Q: The target is a transposase IS200-like domain-containing protein from Flammeovirga, possibly just one domain of it: MPHQNSQLWFHIIWTTKNREPVFTREMLVHKLAPLLILISKENEIDLLFMNGYKEHLHCLVRLRSTQSIARVVQKLKGVSGRRINEQCWFPFEFNWQVGYSAFSVSPDRVPTVINYIKKQWDKHQKMDFSSELNYLEQNSHHHQPTT

The starting design is a 94-residue minibinder: MKEYLKLKGPKTLKEVAKQAKKQDYEKFHAIRLDKNTVVAFYENKKTGENVWIKYNKKKKIVELYTDDGELLYEGKVDDVNENYLMKGAKVTEQ

Backbone model:
């Protein structure tokens, strides 16, 4: 088997359109997480962990050397957005917000980031999303395409 | 003061898992970092405190960390059966 020395980990965040708080915790656990896991398997995306809140998601992805972050995010957002509407999860048209944030994660920090992602519901009792995003942007390389 | 999982000289990964369970820690996730290295994540059912356990099967070293990455325990074990750390993790709450 080939030895893979160039694995990269990314903490990826994106929101619902206009940050509308449409998700319950039950929807995240029982509907959205299984959907993203399925999409990841169908597209050979190594989704290591995910959690979210009412209006945003956190994903930790291990990027293969042949993949770009932009295409991984496009697949996860594009396919999930379409399937949410096809399956009529809401009485209104669901859209993700254009764009995303991606922060590189060193291998030794991966477990700490997973614990950070695990605690999203507890965290947002104390800190709003705008403050969280500002903190993360100050401490990482940031990539936010305009599509 | 916070009380984290205490490992008492386990000789196997089975003993690690048994000691965690006896102290009310439940595994909620596990990942493979590389060919030789796995990490299992635990939450205390009573306190909500998290720890994680890193195992290197080439060196046969188990390490226990707080959720923010402070080392609590390091020791050698006799086995390479990482399934005691990898199996049973669920994505039931995210």
């Amino acid at each position: 088997m080939p030895h893979q020395n160039s694995q990269l980990w990314f903490h990826i965040i994106w929101t619902t359109k206009n940050r509308e708080p449409v998700f319950t915790r039950e929807m995240l656990v029982h509907k959205l997480a299984p959907l993203l896991i399925l999409i990841s398997k169908e597209n050979e995306i190594d989704l290591l962990f995910m959690n979210g809140y009412k209006e945003h998601l956190h994903c930790l992805v291990r990027l293969r050397s042949t993949q770009s972050i932009a295409r991984v995010v496009q697949k996860l957002k594009g396919v999930s957005g379409r399937r949410i509407n096809e399956q009529c999860w809401f009485p209104f048209e669901f859209n993700w917000q254009v764009g995303y944030s991606a922060f590189s994660v060193s291998p030794d920090r991966v477990p700490t980031v997973i614990n950070y992602i695990k605690k999203q519901w507890d965290k947002h009792q104390k800190m709003d999303f705008s403050s969280e995003l500002n903190y993360l942007e100050q401490n990482s390389h940031h990539h936010q395409p305009t599509t | 003061m916070k009380e984290y999982l205490k490992l008492k000289g386990p000789k196997t990964l089975k003993e690690v898992a048994k000691q965690a369970k006896k102290q009310d820690y439940e595994k909620f996730h596990a990942i493979r970092l590389d060919k030789n290295t796995v990490v299992a994540f635990y939450e205390n059912k009573k306190t909500g405190e998290n720890v994680w356990i890193k195992y290197n099967k080439k060196k046969k070293i188990v390490e226990l960390y707080t959720d923010d990455g402070e080392l609590l325990y390091e020791g050698k074990v006799d086995d390479v059966n990482e399934n005691y750390l990898m199996k049973g993790a669920k994505v039931t709450e995210q």

How does it sit on the target?

A: The structures here are computed, as is every gain or loss in binding, and no measurement backs them up. The binder lays a three-stranded sheet against a target helix and the neighboring strands. Binder F28, H29, I31, L33, V39, F41 and W52 cover a largely nonpolar patch made of target F49, V110, P111 and I114. Binder H29 hydrogen-bonds to the backbone of target L48, and the backbone of binder R32 to target R62. Farther along the helix, binder N50, D67 and E93 meet the polar target residues N115, K118 and K119.

Q: The first trial is I31→F. Binder I31, on the first strand, rests against target I114. How does a ring fare there?

A: It is strongly disfavored by the calculation, and the starting design remains the running best. The variant has no reliably predicted placement on the target. The likely reason is crowding: isoleucine fits compactly against target I114, while a rigid phenyl ring needs more room and could hold the two surfaces apart.

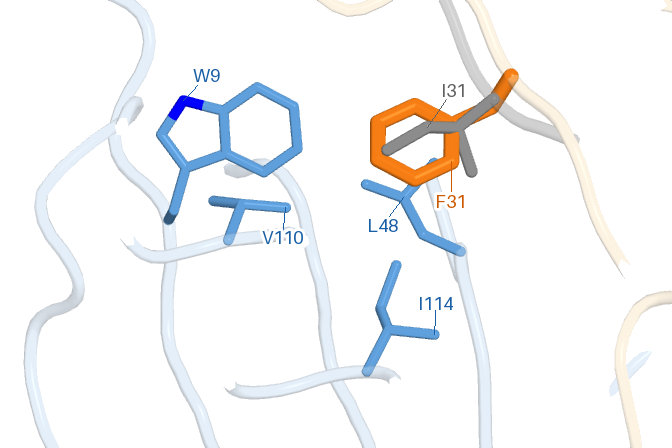
I31→F near target W9, L48, V110 and I114, with the old side chain gray, the new one orange and target residues blue. Here and below, any dashes link polar atoms that lie close in one sampled model; the description keeps to bonds found in a majority of the models.

Q: On the same strand, binder F28 lies against target F49 and K118. What does F28→Y do?

A: The calculation disfavors it, so it is dropped. The binder's position becomes uncertain, leaving no new contacts to read. Tyrosine adds only a hydroxyl, which may end up in a sheltered spot with no hydrogen-bond partner to replace the water it gives up.

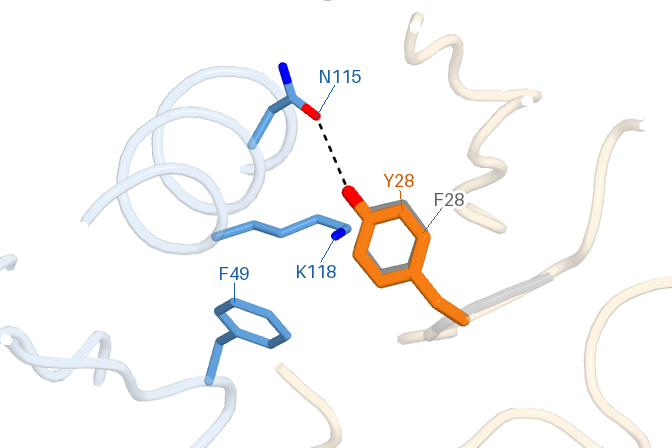
F28→Y beside target F49, N115 and K118.

Q: Binder E93, in a loop near the chain's end, forms a salt bridge with target K118. What happens when E93→K reverses the charge?

A: The calculation shows no real preference, and the running best stays. The salt bridge goes and binder K93 only grazes target F49, while its neighbor Q94 gains a hydrogen bond to target R25. That bond may compensate, or the bridge may be worth little, as is common for ion pairs exposed to water.

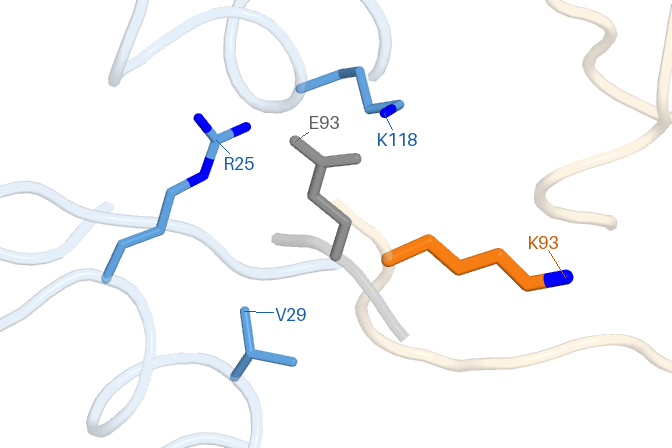
E93→K with target R25, V29 and K118.

Q: The next trial pairs F41→A with D67→E. Binder F41, on the second strand, contacts target P111 and I114. Binder D67, in a loop, touches target N115 and forms a salt bridge with target K119. What is the result?

A: The pair is heavily disfavored and is not kept. No dependable model of the complex emerges. Alanine removes a whole ring from the nonpolar patch, whereas glutamate keeps the charge and merely lengthens the side chain. That makes F41→A the likelier cause, though this trial cannot separate them.

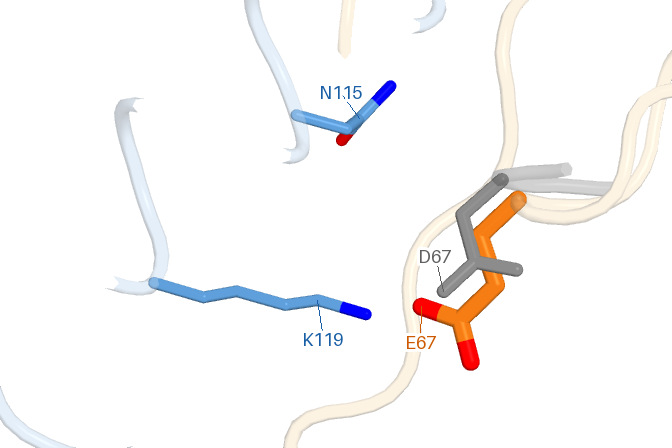
D67→E near target N115 and K119, with the variant laid onto the earlier design's pose.

Q: What about F41→W alone, putting a larger ring where the binder's phenylalanine meets target P111 and I114?

A: This is disfavored by a wide margin, so F41 stays. The prediction cannot settle on a bound arrangement. Tryptophan is still aromatic, which suggests that shape matters here: the space against the helix may take a phenyl ring but not the broader indole.

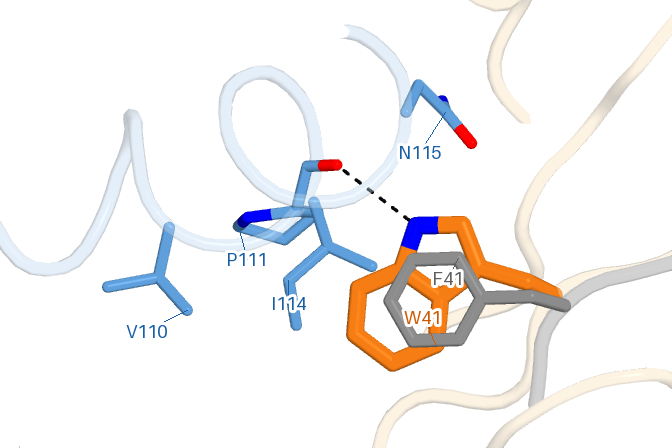
F41→W among target V110, P111, I114 and N115.

Q: Binder W52, on the third strand, leans on target P111. How does W52→I turn out?

A: The calculation comes down firmly against it, and the running best is unchanged. It is no longer clear where the binder sits. Proline rings stack well against aromatic faces, and a short, branched isoleucine, although hydrophobic, probably cannot offer target P111 the same flat cover.

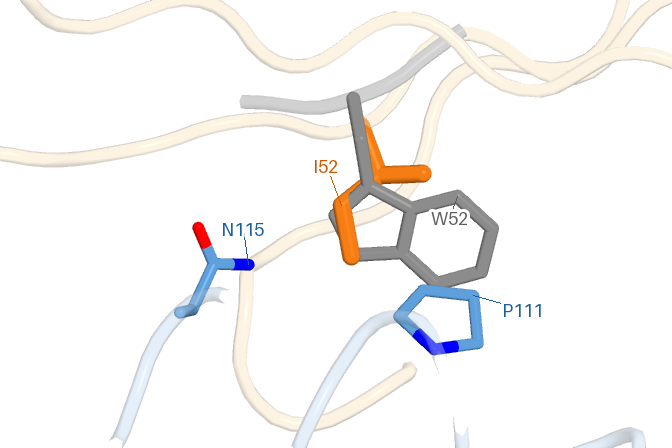
W52→I next to target P111 and N115.

Q: Now F41→Y comes with E93→Q. The binder's F41 touches target P111 and I114, and its E93 pairs with target K118. How do these mutations do together?

A: They are sharply disfavored, and neither is carried forward. The modelled docking is too uncertain to give contacts. Since lysine at binder position 93 gives up the salt bridge at no evident cost, suspicion falls on the tyrosine, whose hydroxyl may not fit against the helix. Neither mutation is isolated, so this is an inference.

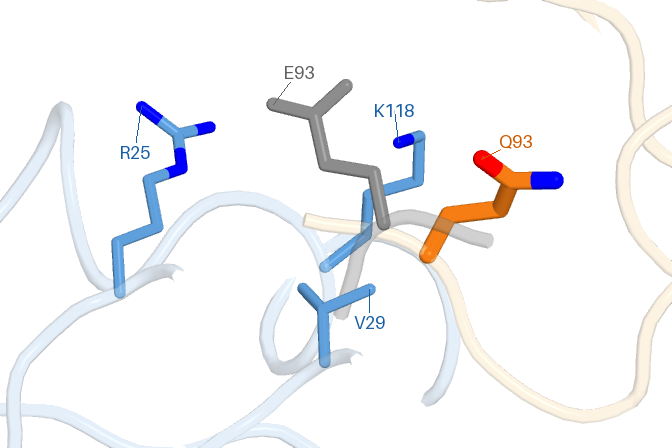
E93→Q with target R25, V29 and K118.

Q: E93→R puts an arginine in place of the binder glutamate that bridges to target K118. Does it matter?

A: Hardly: it is neither favored nor disfavored, and the starting design is still the running best. Binder R93 just brushes target V29 and K118. With both positive replacements tolerated, the original salt bridge appears dispensable.

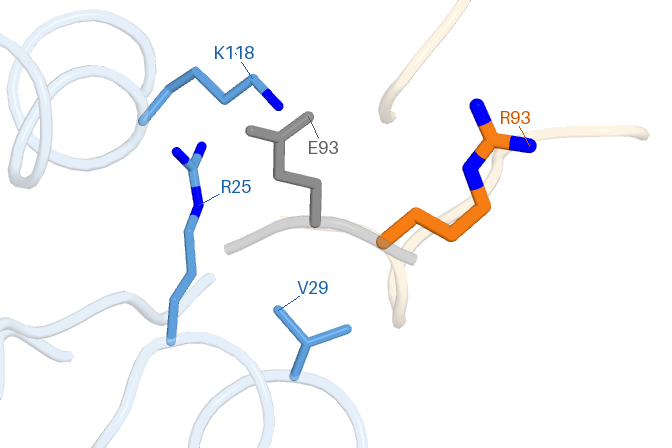
E93→R near target R25, V29 and K118.

Q: Binder N50, on the third strand, hydrogen-bonds to target N115 and lies against target K119. What comes of N50→I?

A: The calculation rates it about level with the running best, so it is not adopted. Binder I50 loses the hydrogen bond but nestles against target N115, K118 and K119. Elsewhere, binder F41 reaches target N115, binder E43 forms a salt bridge with target K118, and binder D67 gains a hydrogen bond involving backbone with target N115. The gains may simply offset the lost bond; a busier interface is not necessarily a better one.

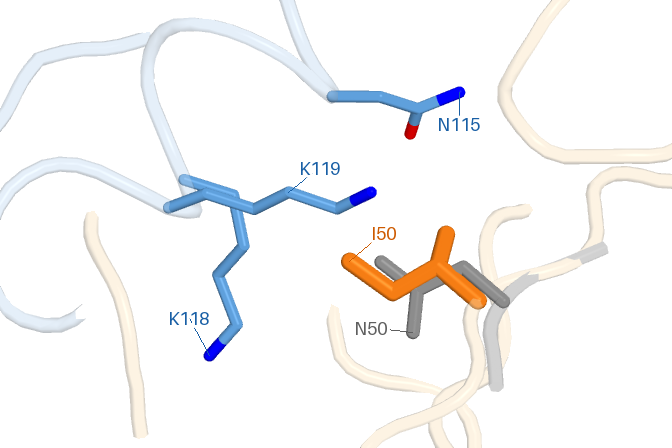
N50→I beside target N115, K118 and K119.

Q: The following trial combines F28→W and E93→L. Binder F28 contacts target F49 and K118, and binder E93 has its salt bridge to that same lysine. What does the calculation say?

A: It favors the pair, which becomes the running best. Binder W28 keeps target F49 and K118 and extends to target I114, while binder L93 lies along target K118. Binder E43 now supplies a salt bridge to that lysine, and binder N50 loses its hydrogen bond to target N115.

The indole plausibly covers more nonpolar surface, and leucine suits the hydrocarbon stem of a lysine. This would also fit tyrosine's trouble at position 28 coming from its hydroxyl rather than its size. Neither mutation appears alone, so the credit belongs to the pair.

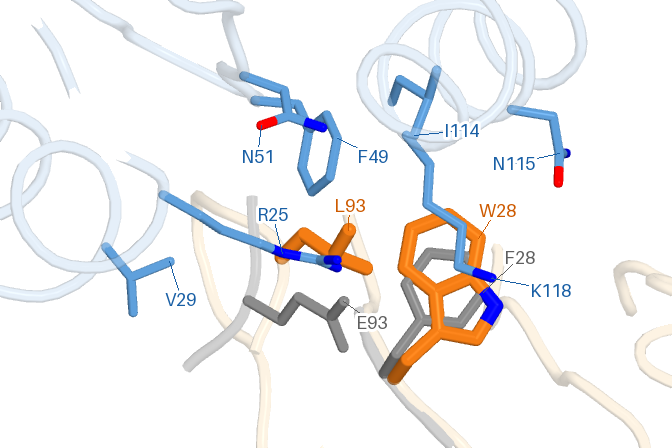
F28→W and E93→L with target residues including F49, I114, N115 and K118.

Q: Binder D34, on the first strand, has no lasting contact with the target. What is the effect of D34→S?

A: It is favored by the calculation and joins W28 and L93 in the running best. Binder S34 makes no consistent contact either, so the contacts do not explain the gain. Serine may suit the strand better than aspartate, but that is conjecture.

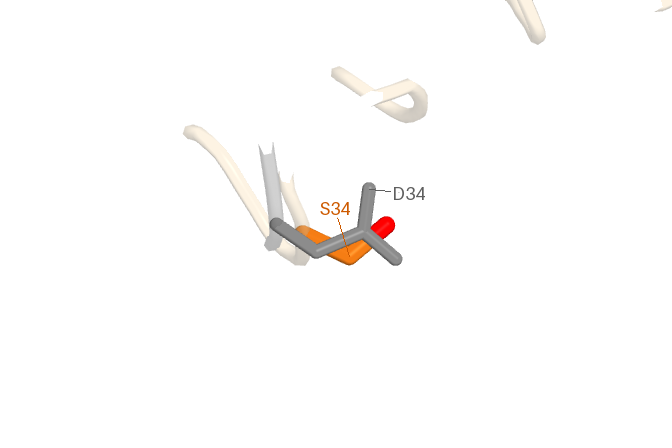
D34→S, with no target residue close enough to be drawn.

Q: On this running best, F41→H places histidine where the binder's phenyl ring meets target P111 and I114. How does it go?

A: The mutation is strongly disfavored and is discarded. The complex can no longer be modelled with confidence. Histidine is flat but smaller and more polar, probably a poor partner for proline and isoleucine. Taken together, the variants at binder position 41 suggest a need for both the size and the nonpolar character of phenylalanine.

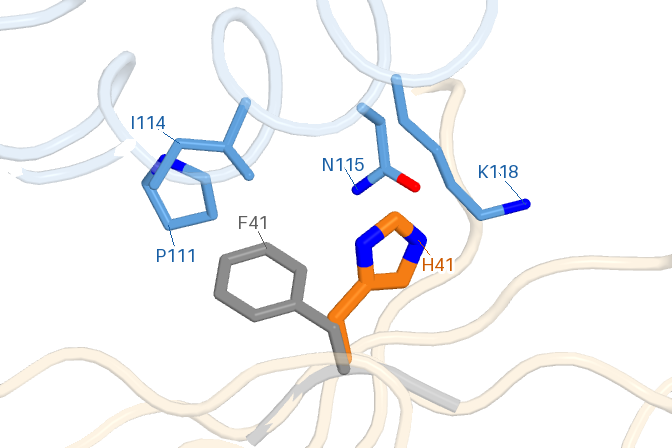
F41→H near target P111, I114, N115 and K118, with the variant laid onto the earlier design's pose.

Q: Binder L33 touches target V110, and in the running best its backbone hydrogen-bonds to target R62. What about L33→D?

A: The calculation disfavors it severely, so leucine stays. No trustworthy bound position is found. An aspartate might seem to suit a nearby arginine, but the existing bond uses the binder's backbone. The side chain faces target V110, where burying a charge is likely to be costly.

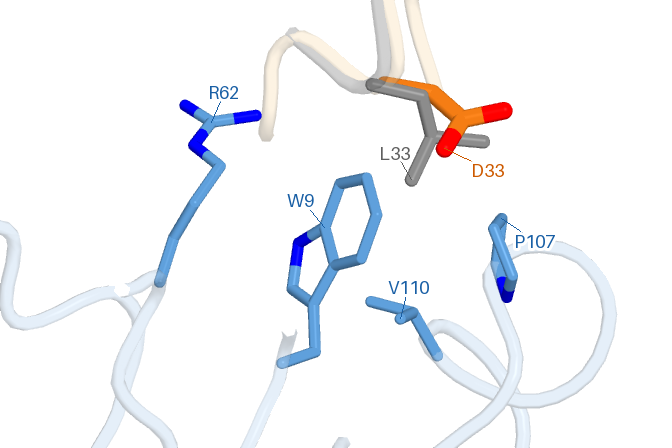
L33→D among target W9, R62, P107 and V110, with the variant laid onto the earlier design's pose.

Q: W52→Y swaps the binder tryptophan lying on target P111 for tyrosine. Where does that land?

A: This one is favored, and Y52 is carried into the running best. It still rests on target P111. Set beside the isoleucine result, this suggests the proline prefers an aromatic face. The smaller ring may fit more comfortably, though the contacts do not show why it beats tryptophan.

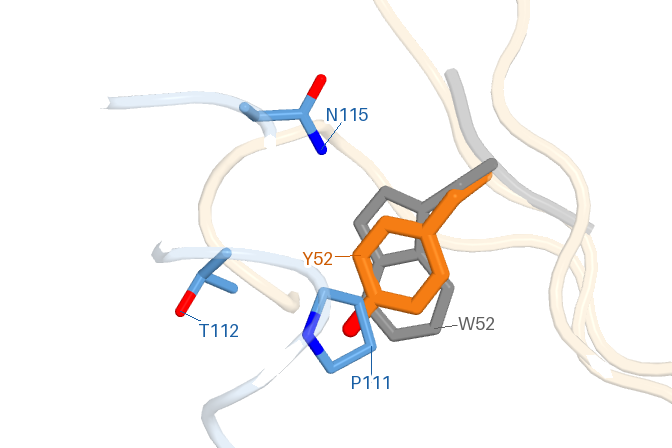
W52→Y beside target P111, T112 and N115.

Q: Binder V80 sits in a loop and makes no sustained contact with the target. What does V80→D change?

A: The calculation is essentially indifferent, and the running best keeps its valine. Binder D80 also stays clear of the target, which probably explains why the charge is tolerated. A contact between binder V91 and target F49 disappears without evident cost.

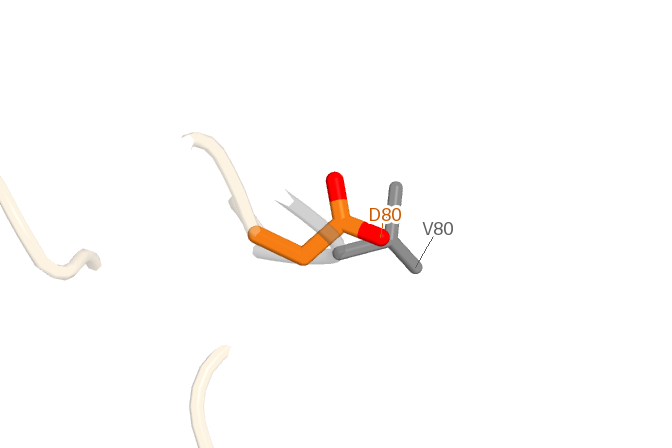
V80→D, with no target residue near enough to be drawn.

Q: Which design is best overall?

A: The one carrying F28→W, D34→S, W52→Y and E93→L: MKEYLKLKGPKTLKEVAKQAKKQDYEKWHAIRLSKNTVVAFYENKKTGENVYIKYNKKKKIVELYTDDGELLYEGKVDDVNENYLMKGAKVTLQ

The calculation favors it strongly over the start, and its interface is predicted with confidence. In this model, binder W28 spans target F49, I114, N115 and K118. Binder L93 lies against target F49, and binder V91 meets target I37, L47 and F49. Binder N50 hydrogen-bonds to target K118.

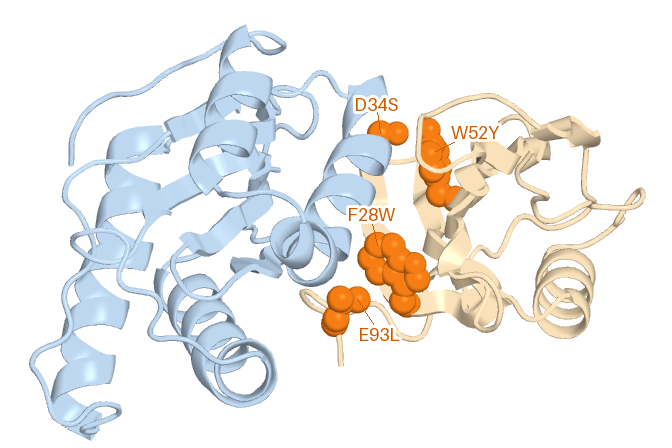
The whole final complex, with the target pale blue, the binder pale orange and the side chains that differ from the start as orange spheres.

Q: So what does this target want from a binder?

A: The predictions favor closely fitted nonpolar cover for target F49, V110, P111 and I114. On the binder, that means isoleucine at 31, leucine at 33, phenylalanine at 41 and an aromatic ring at 52, with tyrosine preferred. Tryptophan at 28 and leucine at 93 are favored together, and serine at 34 helps for reasons the contacts leave open.

The best model also has hydrogen bonds from binder H29 and R32 to target L48 and R62, and salt bridges from binder E43 and D67 to target K118 and K119, though no trial isolates their value. Binder positions 50, 80 and 93 tolerate quite different chemistry.

The predictions warn against disturbing the nonpolar patch, whether by a bulky ring at binder position 31, a negative charge at 33, a larger or more polar ring at 41, tyrosine at 28 or isoleucine in place of the ring at 52.